The binder covered a largely helical surface of the SXP/RAL-2 family protein Ani s 5-like cation-binding domain-containing protein from Strongylidae. This surface joined the target's hydrophobic N-terminal helix, its C-terminal tail and a neighboring stretch rich in lysines.

Target sequence: MRAFIFATLLVALCYADDSSLFIDELEELVPSMQDKNELEGLEEDETMIRYDKKKKLDEILARQSEDIKKAYAMQVEREKLKHRENFEKKMVKATNPAVKEYLQQIEAINNDLSISEQSAKEKIKNVGLTTFPQV

The starting design, a 65-residue minibinder: SNYTEEEKRQTKLFAQMMVEILAGPDDDELMDEAQRLLRAEDDPDKVMRILMDFIAKLKRARAAR

The binder's first helix supplied most of the interface, lying against target F4, V11, V99 and F132. The following loop and second helix met target K89 and K93, while the third helix touched the target's N-terminal helix. All structures here were computed, and each verdict on binding came from a prediction about the interface rather than from a measurement.

## Design 1: F14R/M17L

Two hydrophobic residues in the binder's first helix changed together. F14 had rested against target F4, A7 and F132, and M17 against target N96, V99 and F132.

The pair was predicted to diminish binding, so the starting design was kept. No reliable bound arrangement emerged from which to read new contacts. Burying a charged arginine among phenylalanines may have been costly, but its effect could not be separated from that of the branched leucine.

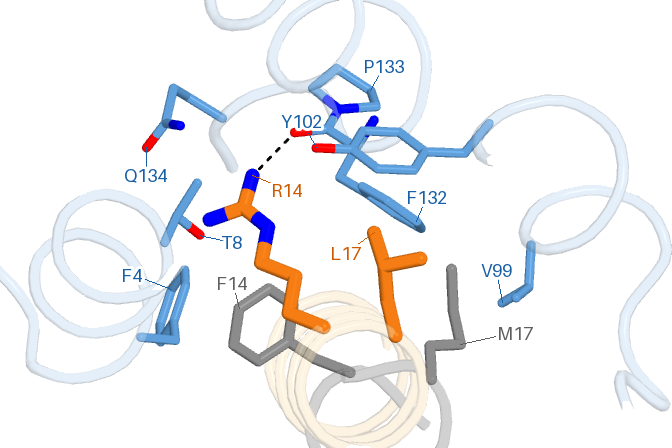
F14R/M17L near target F4, V99 and F132, with old side chains in gray, new ones in orange and target residues in blue. Throughout, dashed lines are the polar contacts of just the one model drawn; the discussion ignores those that don't recur across predictions.

## Design 2: F14N

Binder F14 alone was replaced, exchanging the ring that lay against target F4, A7 and F132 for a small, neutral amide.

This was a better predicted binder and became the best design so far. N14 still touched both target phenylalanines and added a hydrogen bond to the backbone of target P133, while binder M18 gained contact with target F4. Loops often leave backbone groups free to pair, so a short polar side chain probably suited this spot beside the target's tail.

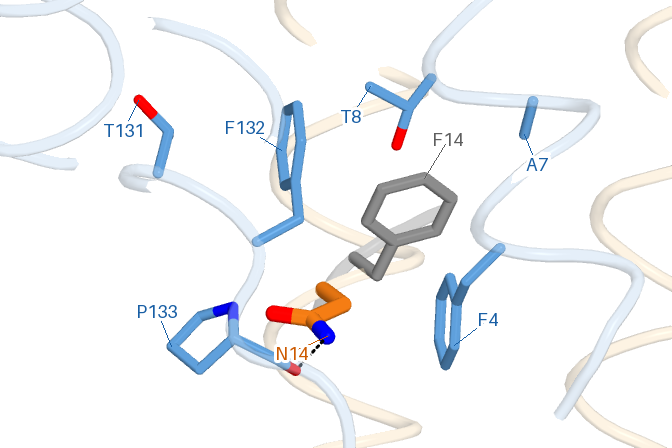
F14N with target F4, A7, F132 and P133.

## Design 3: E6A

With N14 in place, binder E6 was shortened to alanine. This glutamate, early in the first helix, had made no lasting contact with the target.

Predicted binding was essentially unchanged, and the mutation was not adopted. A6 only grazed target V135, suggesting that neither side chain contributed much at this edge of the interface.

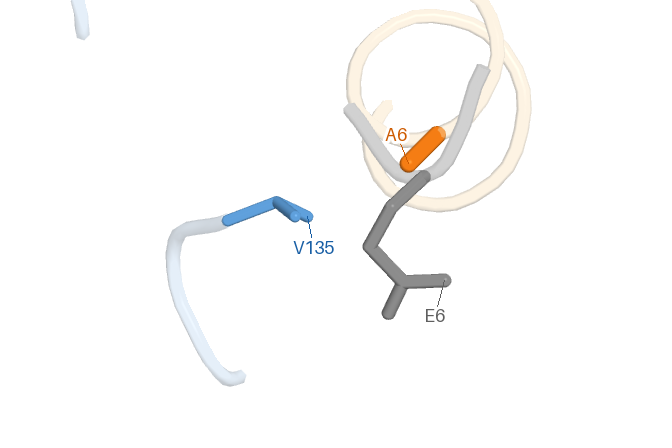
E6A beside target V135.

## Design 4: E6A/T11V

The same alanine substitution was paired with valine in place of binder T11. E6 had lacked a steady partner, whereas T11 had leaned on target M1 and F4.

Together the mutations were expected to enhance affinity, and both were carried forward. Binder V11 sat against target F4 and V135, while A6 made no stable contact. Since E6A alone had made little difference, T11V was the likelier cause. Valine resembles threonine in shape but has a methyl in place of the hydroxyl, which plausibly matched these nonpolar neighbors better.

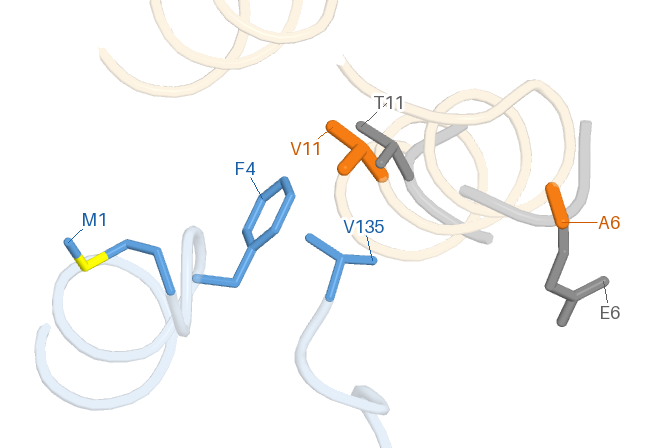
E6A/T11V with target M1, F4 and V135.

## Design 5: E20L/L22Q

Near the end of the binder's first helix, a charged residue became hydrophobic and a hydrophobic one became polar. E20 had hydrogen-bonded to the side chain and backbone of target T95 and touched target V99. L22 had rested on target V11.

The result was a far poorer predicted binder and was discarded. The binder shifted, bringing L20 against target K90, A94 and L103, while Q22 hydrogen-bonded to the backbone of target L13. Contacts with target P133 and V135 were lost. The new interactions apparently could not make up for losing the T95 bonds and loosening the hold on the tail.

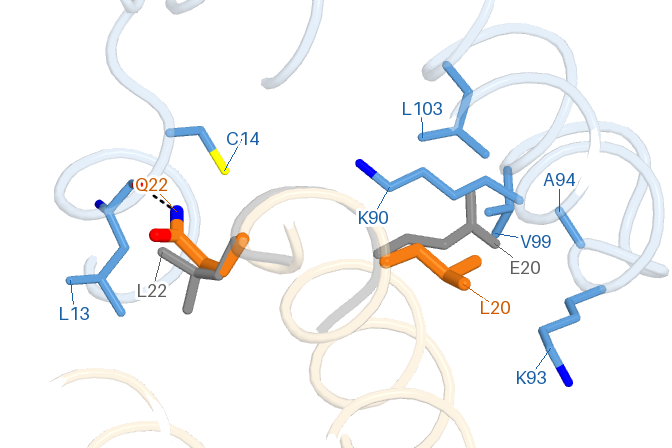
E20L/L22Q near target L13, K90, A94 and L103, with the old binder laid onto the new pose.

## Design 6: E20Q/L51E

Binder E20, the partner of target T95 and V99, became a neutral glutamine. In the third helix, L51, which had only brushed target A7, became glutamate.

These changes were expected to reduce affinity and were dropped. Q20 kept a hydrogen bond to T95 and the contact with V99, but lost the bond to the T95 backbone. E51 found no steady partner. A carboxylate accepts hydrogen bonds through both oxygens and may fit T95 better than an amide, though the new charge at position 51 could also have mattered.

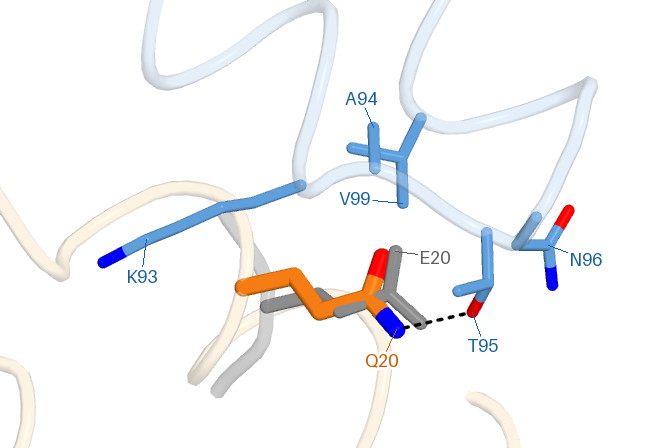
E20Q with target T95, N96 and V99.

## Design 7: Y3F/L51Y

Two peripheral binder residues were altered. Y3, in the opening loop, had lightly touched target V135, and L51 had scarcely reached target A7.

Binding was predicted to diminish, leaving design 4 as the best design so far. F3 lay against target R2, Y51 reached target F4, and binder M18 picked up target A12. These added contacts did not explain the decline, a reminder that touching more of the target need not help.

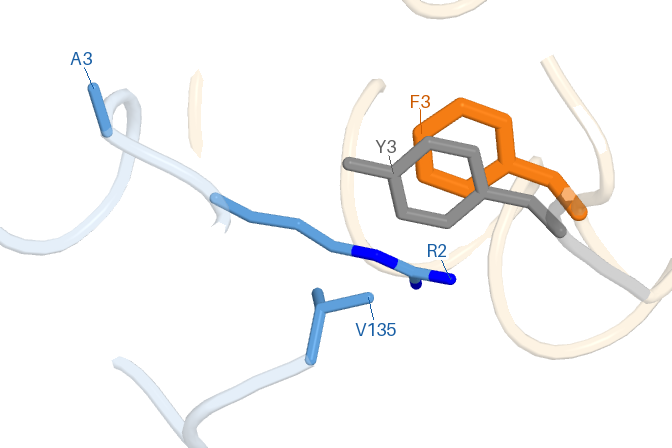
Y3F near target R2, A3 and V135.

## Design 8: D27E/D28F

Adjacent aspartates changed where the binder's loop entered its second helix. D27 had no persistent target contact, while D28 had formed a salt bridge with target K93.

This combination was predicted to boost binding and became the best design so far. F28 lay against target K89, K90 and K93, and binder D32 took over the salt bridge. Binder M31 also met K93, and the backbone of binder A23 hydrogen-bonded to K90. Lysines have long hydrocarbon stems that can cradle an aromatic ring. That probably explained the gain, as E27 still had no steady partner, although neither mutation was tested alone.

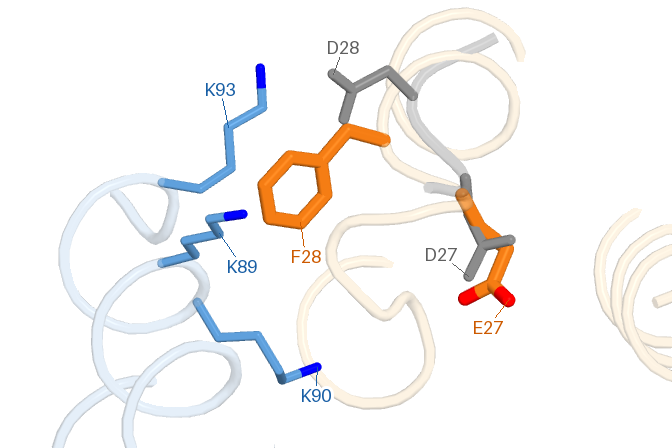
D27E/D28F with target K89, K90 and K93.

## Design 9: L22Y/M31I

Binder L22, now against target V11 and C14, was enlarged to tyrosine. M31, which touched target K93 from the second helix, became isoleucine.

The variant was a poorer predicted binder and was set aside. I31 still reached K93, but Y22 lay against target A12 and L13, and the binder moved, separating its V11 and N14 from target F4. The ring may have been too bulky for the space that leucine had occupied.

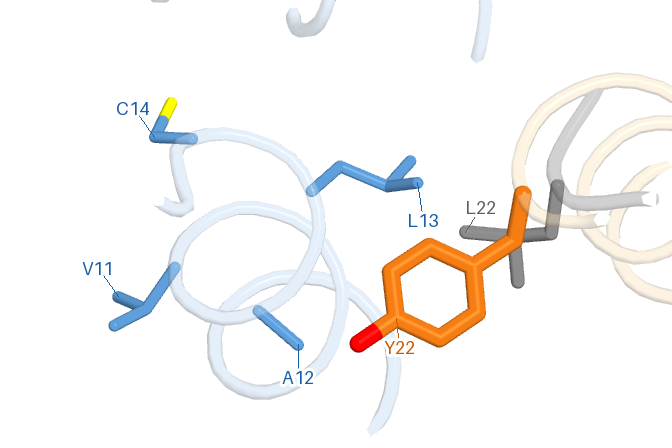
L22Y beside target V11, A12, L13 and C14.

## Design 10: Y3F/L51P

Binder Y3 lost its hydroxyl, and L51 became proline. In the best design so far they had made only glancing contact with target M1 and A7, respectively.

Expected affinity stayed about level, so design 8 was retained. F3 met target R2 and P51 met target F6. Binder M18 traded target T8 and V11 for F6, and binder I21 lost its backbone bond to target Y15. Gains and losses may have canceled out, even with proline's tendency to disrupt helices.

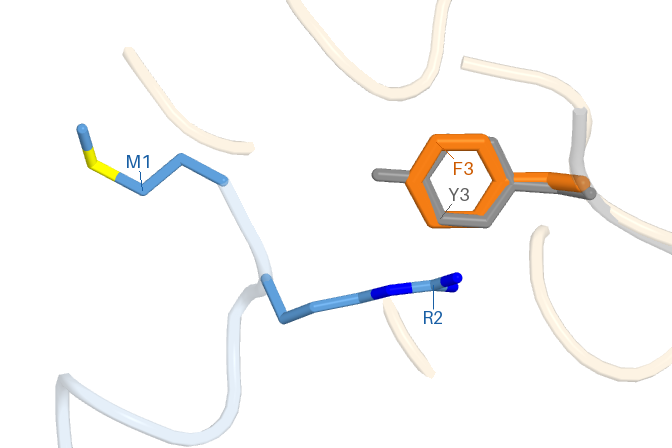
Y3F with target M1 and R2.

## Design 11: I21F/A23Y

Aromatic rings replaced binder I21 and A23. I21 had nestled among target Y15, V99, Y102 and F132, its backbone bonding to target Y15 and K90. A23, in the loop, had also bonded to K90 through its backbone.

A large reduction in affinity was expected, and neither mutation was kept. F21 reached target V11 and L103 but left V99 and F132, while Y23 leaned on K90. Binder E20 also lost its hydrogen bond to target T95. The larger ring at position 21 probably fitted poorly and disturbed its neighbors, though Y23 may have contributed.

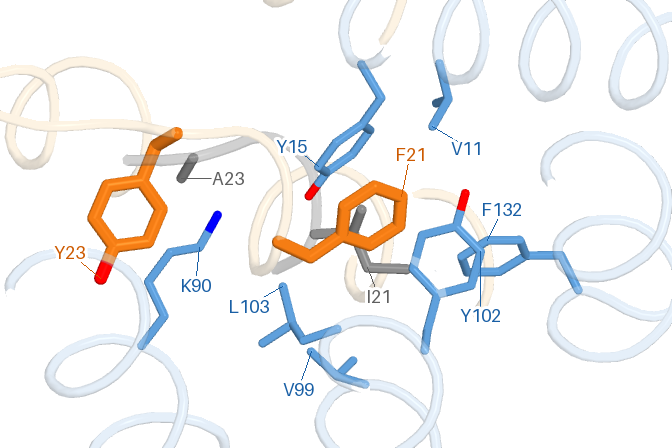
I21F/A23Y among target Y15, K90, V99, Y102 and F132.

## Design 12: E20K

A single mutation reversed the charge of binder E20. It had hydrogen-bonded to target T95, touched target V99 and bonded through its backbone to target K90.

The change was predicted to diminish binding sharply and was rejected. The binder could no longer be placed with confidence. Lysine's side chain cannot accept hydrogen bonds as glutamate's does, and its positive charge may have been repelled by the nearby target lysines. Here the loss could be assigned to position 20 alone.

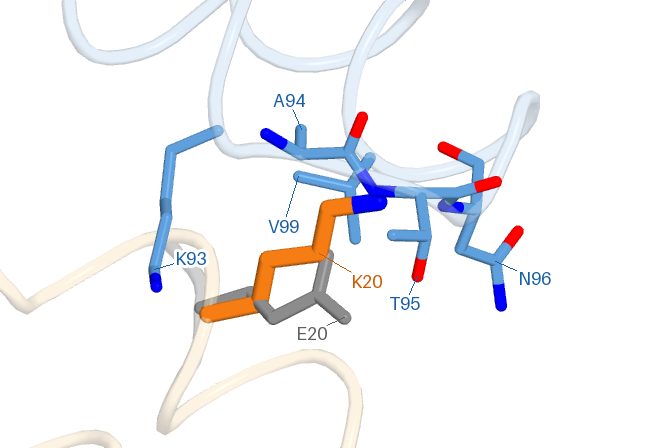
E20K laid onto the earlier design's pose, near target K93, T95 and V99.

## Design 13: N14F/A23Y

Binder N14 reverted to phenylalanine, and A23 became tyrosine. N14 had touched target F4 and F132 and bonded to the backbone of target P133, while the A23 backbone had bonded to target K90.

This made a poorer predicted binder, and design 8 stood. In a shifted pose, F14 contacted target F6, F132 and P133 without the hydrogen bond. Y23 kept the bond to K90 and also rested against it. Losing asparagine was a plausible cause, in keeping with design 2.

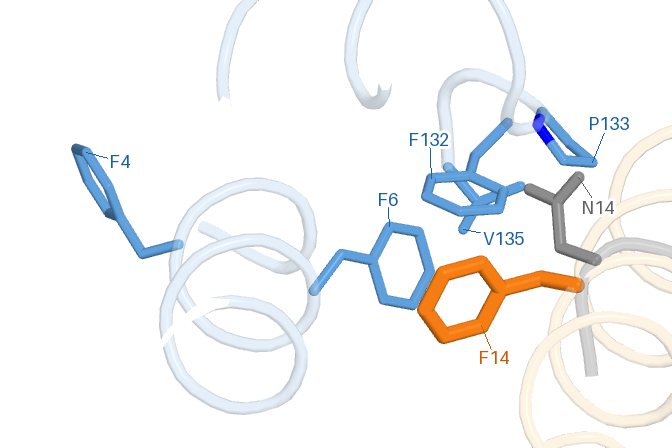
N14F with target F4, F6, F132 and P133.

## Design 14: V11I/D32E

Two binder side chains each grew by one carbon. V11 had sat against target F4 and V135, and D32 had formed the salt bridge with target K93.

The prediction showed no appreciable change in binding, and the pair was not taken forward. I11 and E32 kept the same partners, although binder F28 lost touch with target K89. Both positions seemed to tolerate a little extra size when their chemistry was preserved.

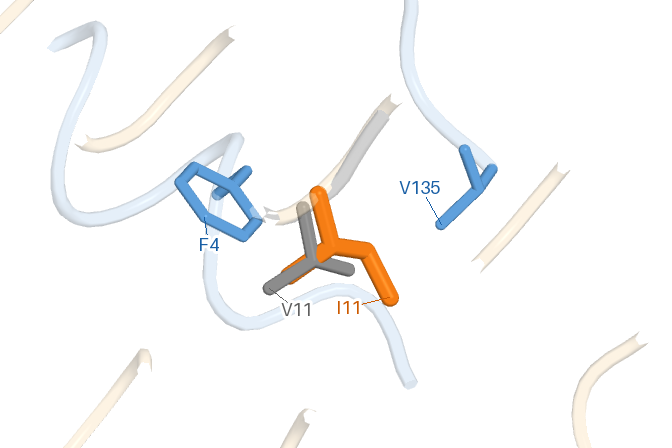
Binder V11I beside target F4 and V135.

## Design 15: M18A/E20K

Binder M18, which had spanned target A7, T8, V11 and F132, was cut back to alanine. Alongside it, lysine replaced E20, the partner of target K90, T95 and V99.

Affinity was expected to fall steeply, and the variant was abandoned. It yielded no trustworthy pose. Alanine would probably leave a gap against the target's hydrophobic helix, but E20K alone had already caused a large predicted loss, so the cost of M18A remained unknown.

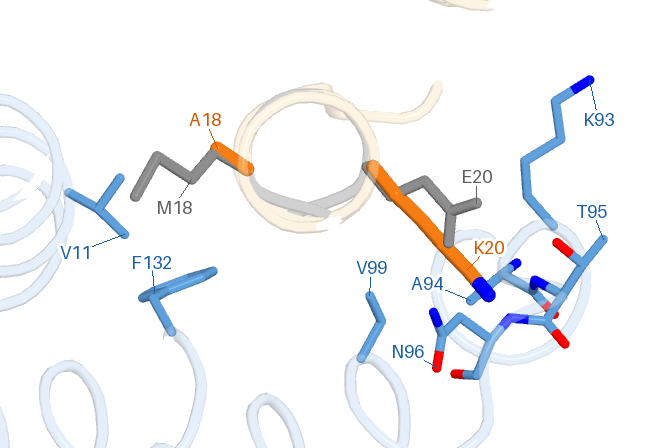
M18A/E20K laid onto the earlier design's pose, with target V11, T95, V99 and F132.

## Design 16: M17F/P25K

Phenylalanine replaced binder M17, which had lain among target N96, V99, T131 and F132. Lysine replaced the loop residue P25, which had rested on target N86 and K89.

This was a much poorer predicted binder and was not retained. Its position on the target was too uncertain to assign contacts. A rigid ring may not have fitted where flexible methionine did, or P25K may have loosened the loop while bringing positive charge toward the target's lysines.

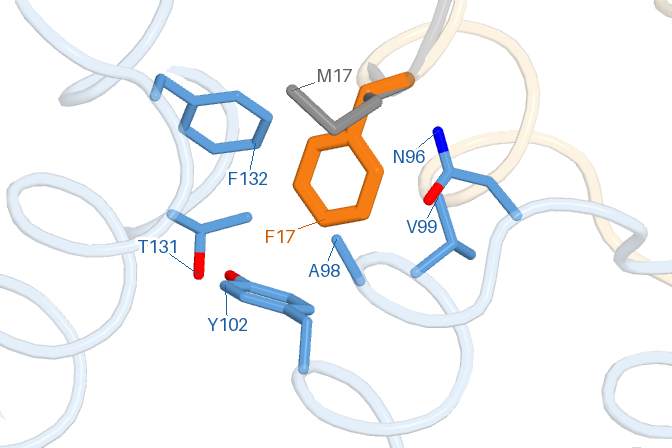
M17F laid onto the earlier design's pose, among target N96, V99, T131 and F132.

## Design 17: I21T/F28D

Two hydrophobic binder residues became polar. I21 had filled the space among target Y15, V99, Y102 and F132, and F28 had covered target K89, K90 and K93.

The mutations were predicted to diminish binding greatly and were left behind. T21 kept its backbone bonds but no longer reached V99 or F132. D28 regained its salt bridge to K93, while binder M31 and D32 lost their hold on that lysine. Reduced nonpolar packing at both sites probably contributed, in unknown proportions.

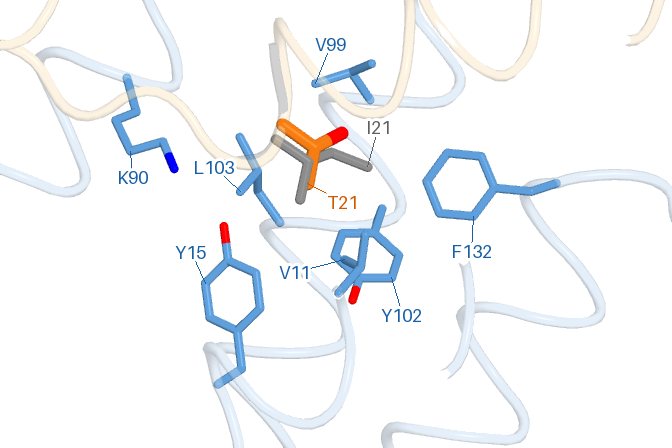
I21T with target Y15, V99, Y102 and F132.

## The resulting interface

Design 8 was the best overall. It carried E6A/T11V/F14N/D27E/D28F and was a far better predicted binder than the start, with a confidently modeled interface.

Final sequence: SNYTEAEKRQVKLNAQMMVEILAGPDEFELMDEAQRLLRAEDDPDKVMRILMDFIAKLKRARAAR

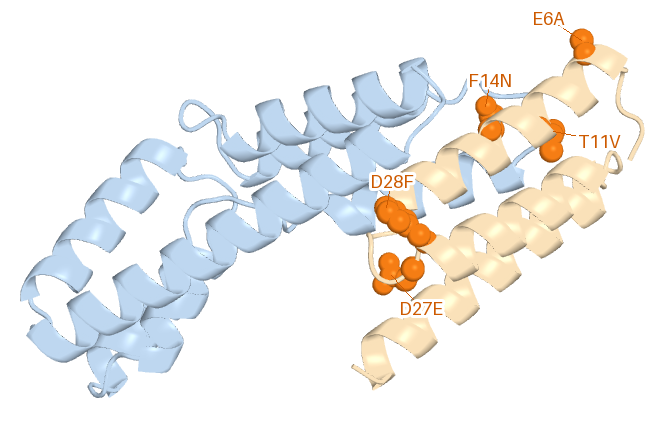
The whole final complex, with the target in pale blue, the binder in pale orange and side chains that differ from the start as orange spheres.

The predictions favored a binder whose first helix combined moderately sized hydrophobic side chains with well-placed polar ones. Valine or isoleucine at binder position 11 suited target F4 and V135, while binder M17, M18, I21 and L22 covered the surface around target V11, Y15, V99 and F132. The clearest evidence, from single mutations, supported asparagine at binder position 14, bonding to the target P133 backbone, and glutamate at position 20, bonding to target T95. In the second helix, the favored arrangement was an aromatic ring at position 28 against the target's lysine stems, with either acidic residue at 32 pairing with target K93.

The predictions argued most directly against lysine at binder position 20, and every design that replaced that glutamate fared worse. Paired mutations also suggested avoiding aromatic rings at binder positions 17, 21 and 22, and polar side chains at 21 and 22. Added contacts from peripheral positions 3 and 51 brought no predicted benefit.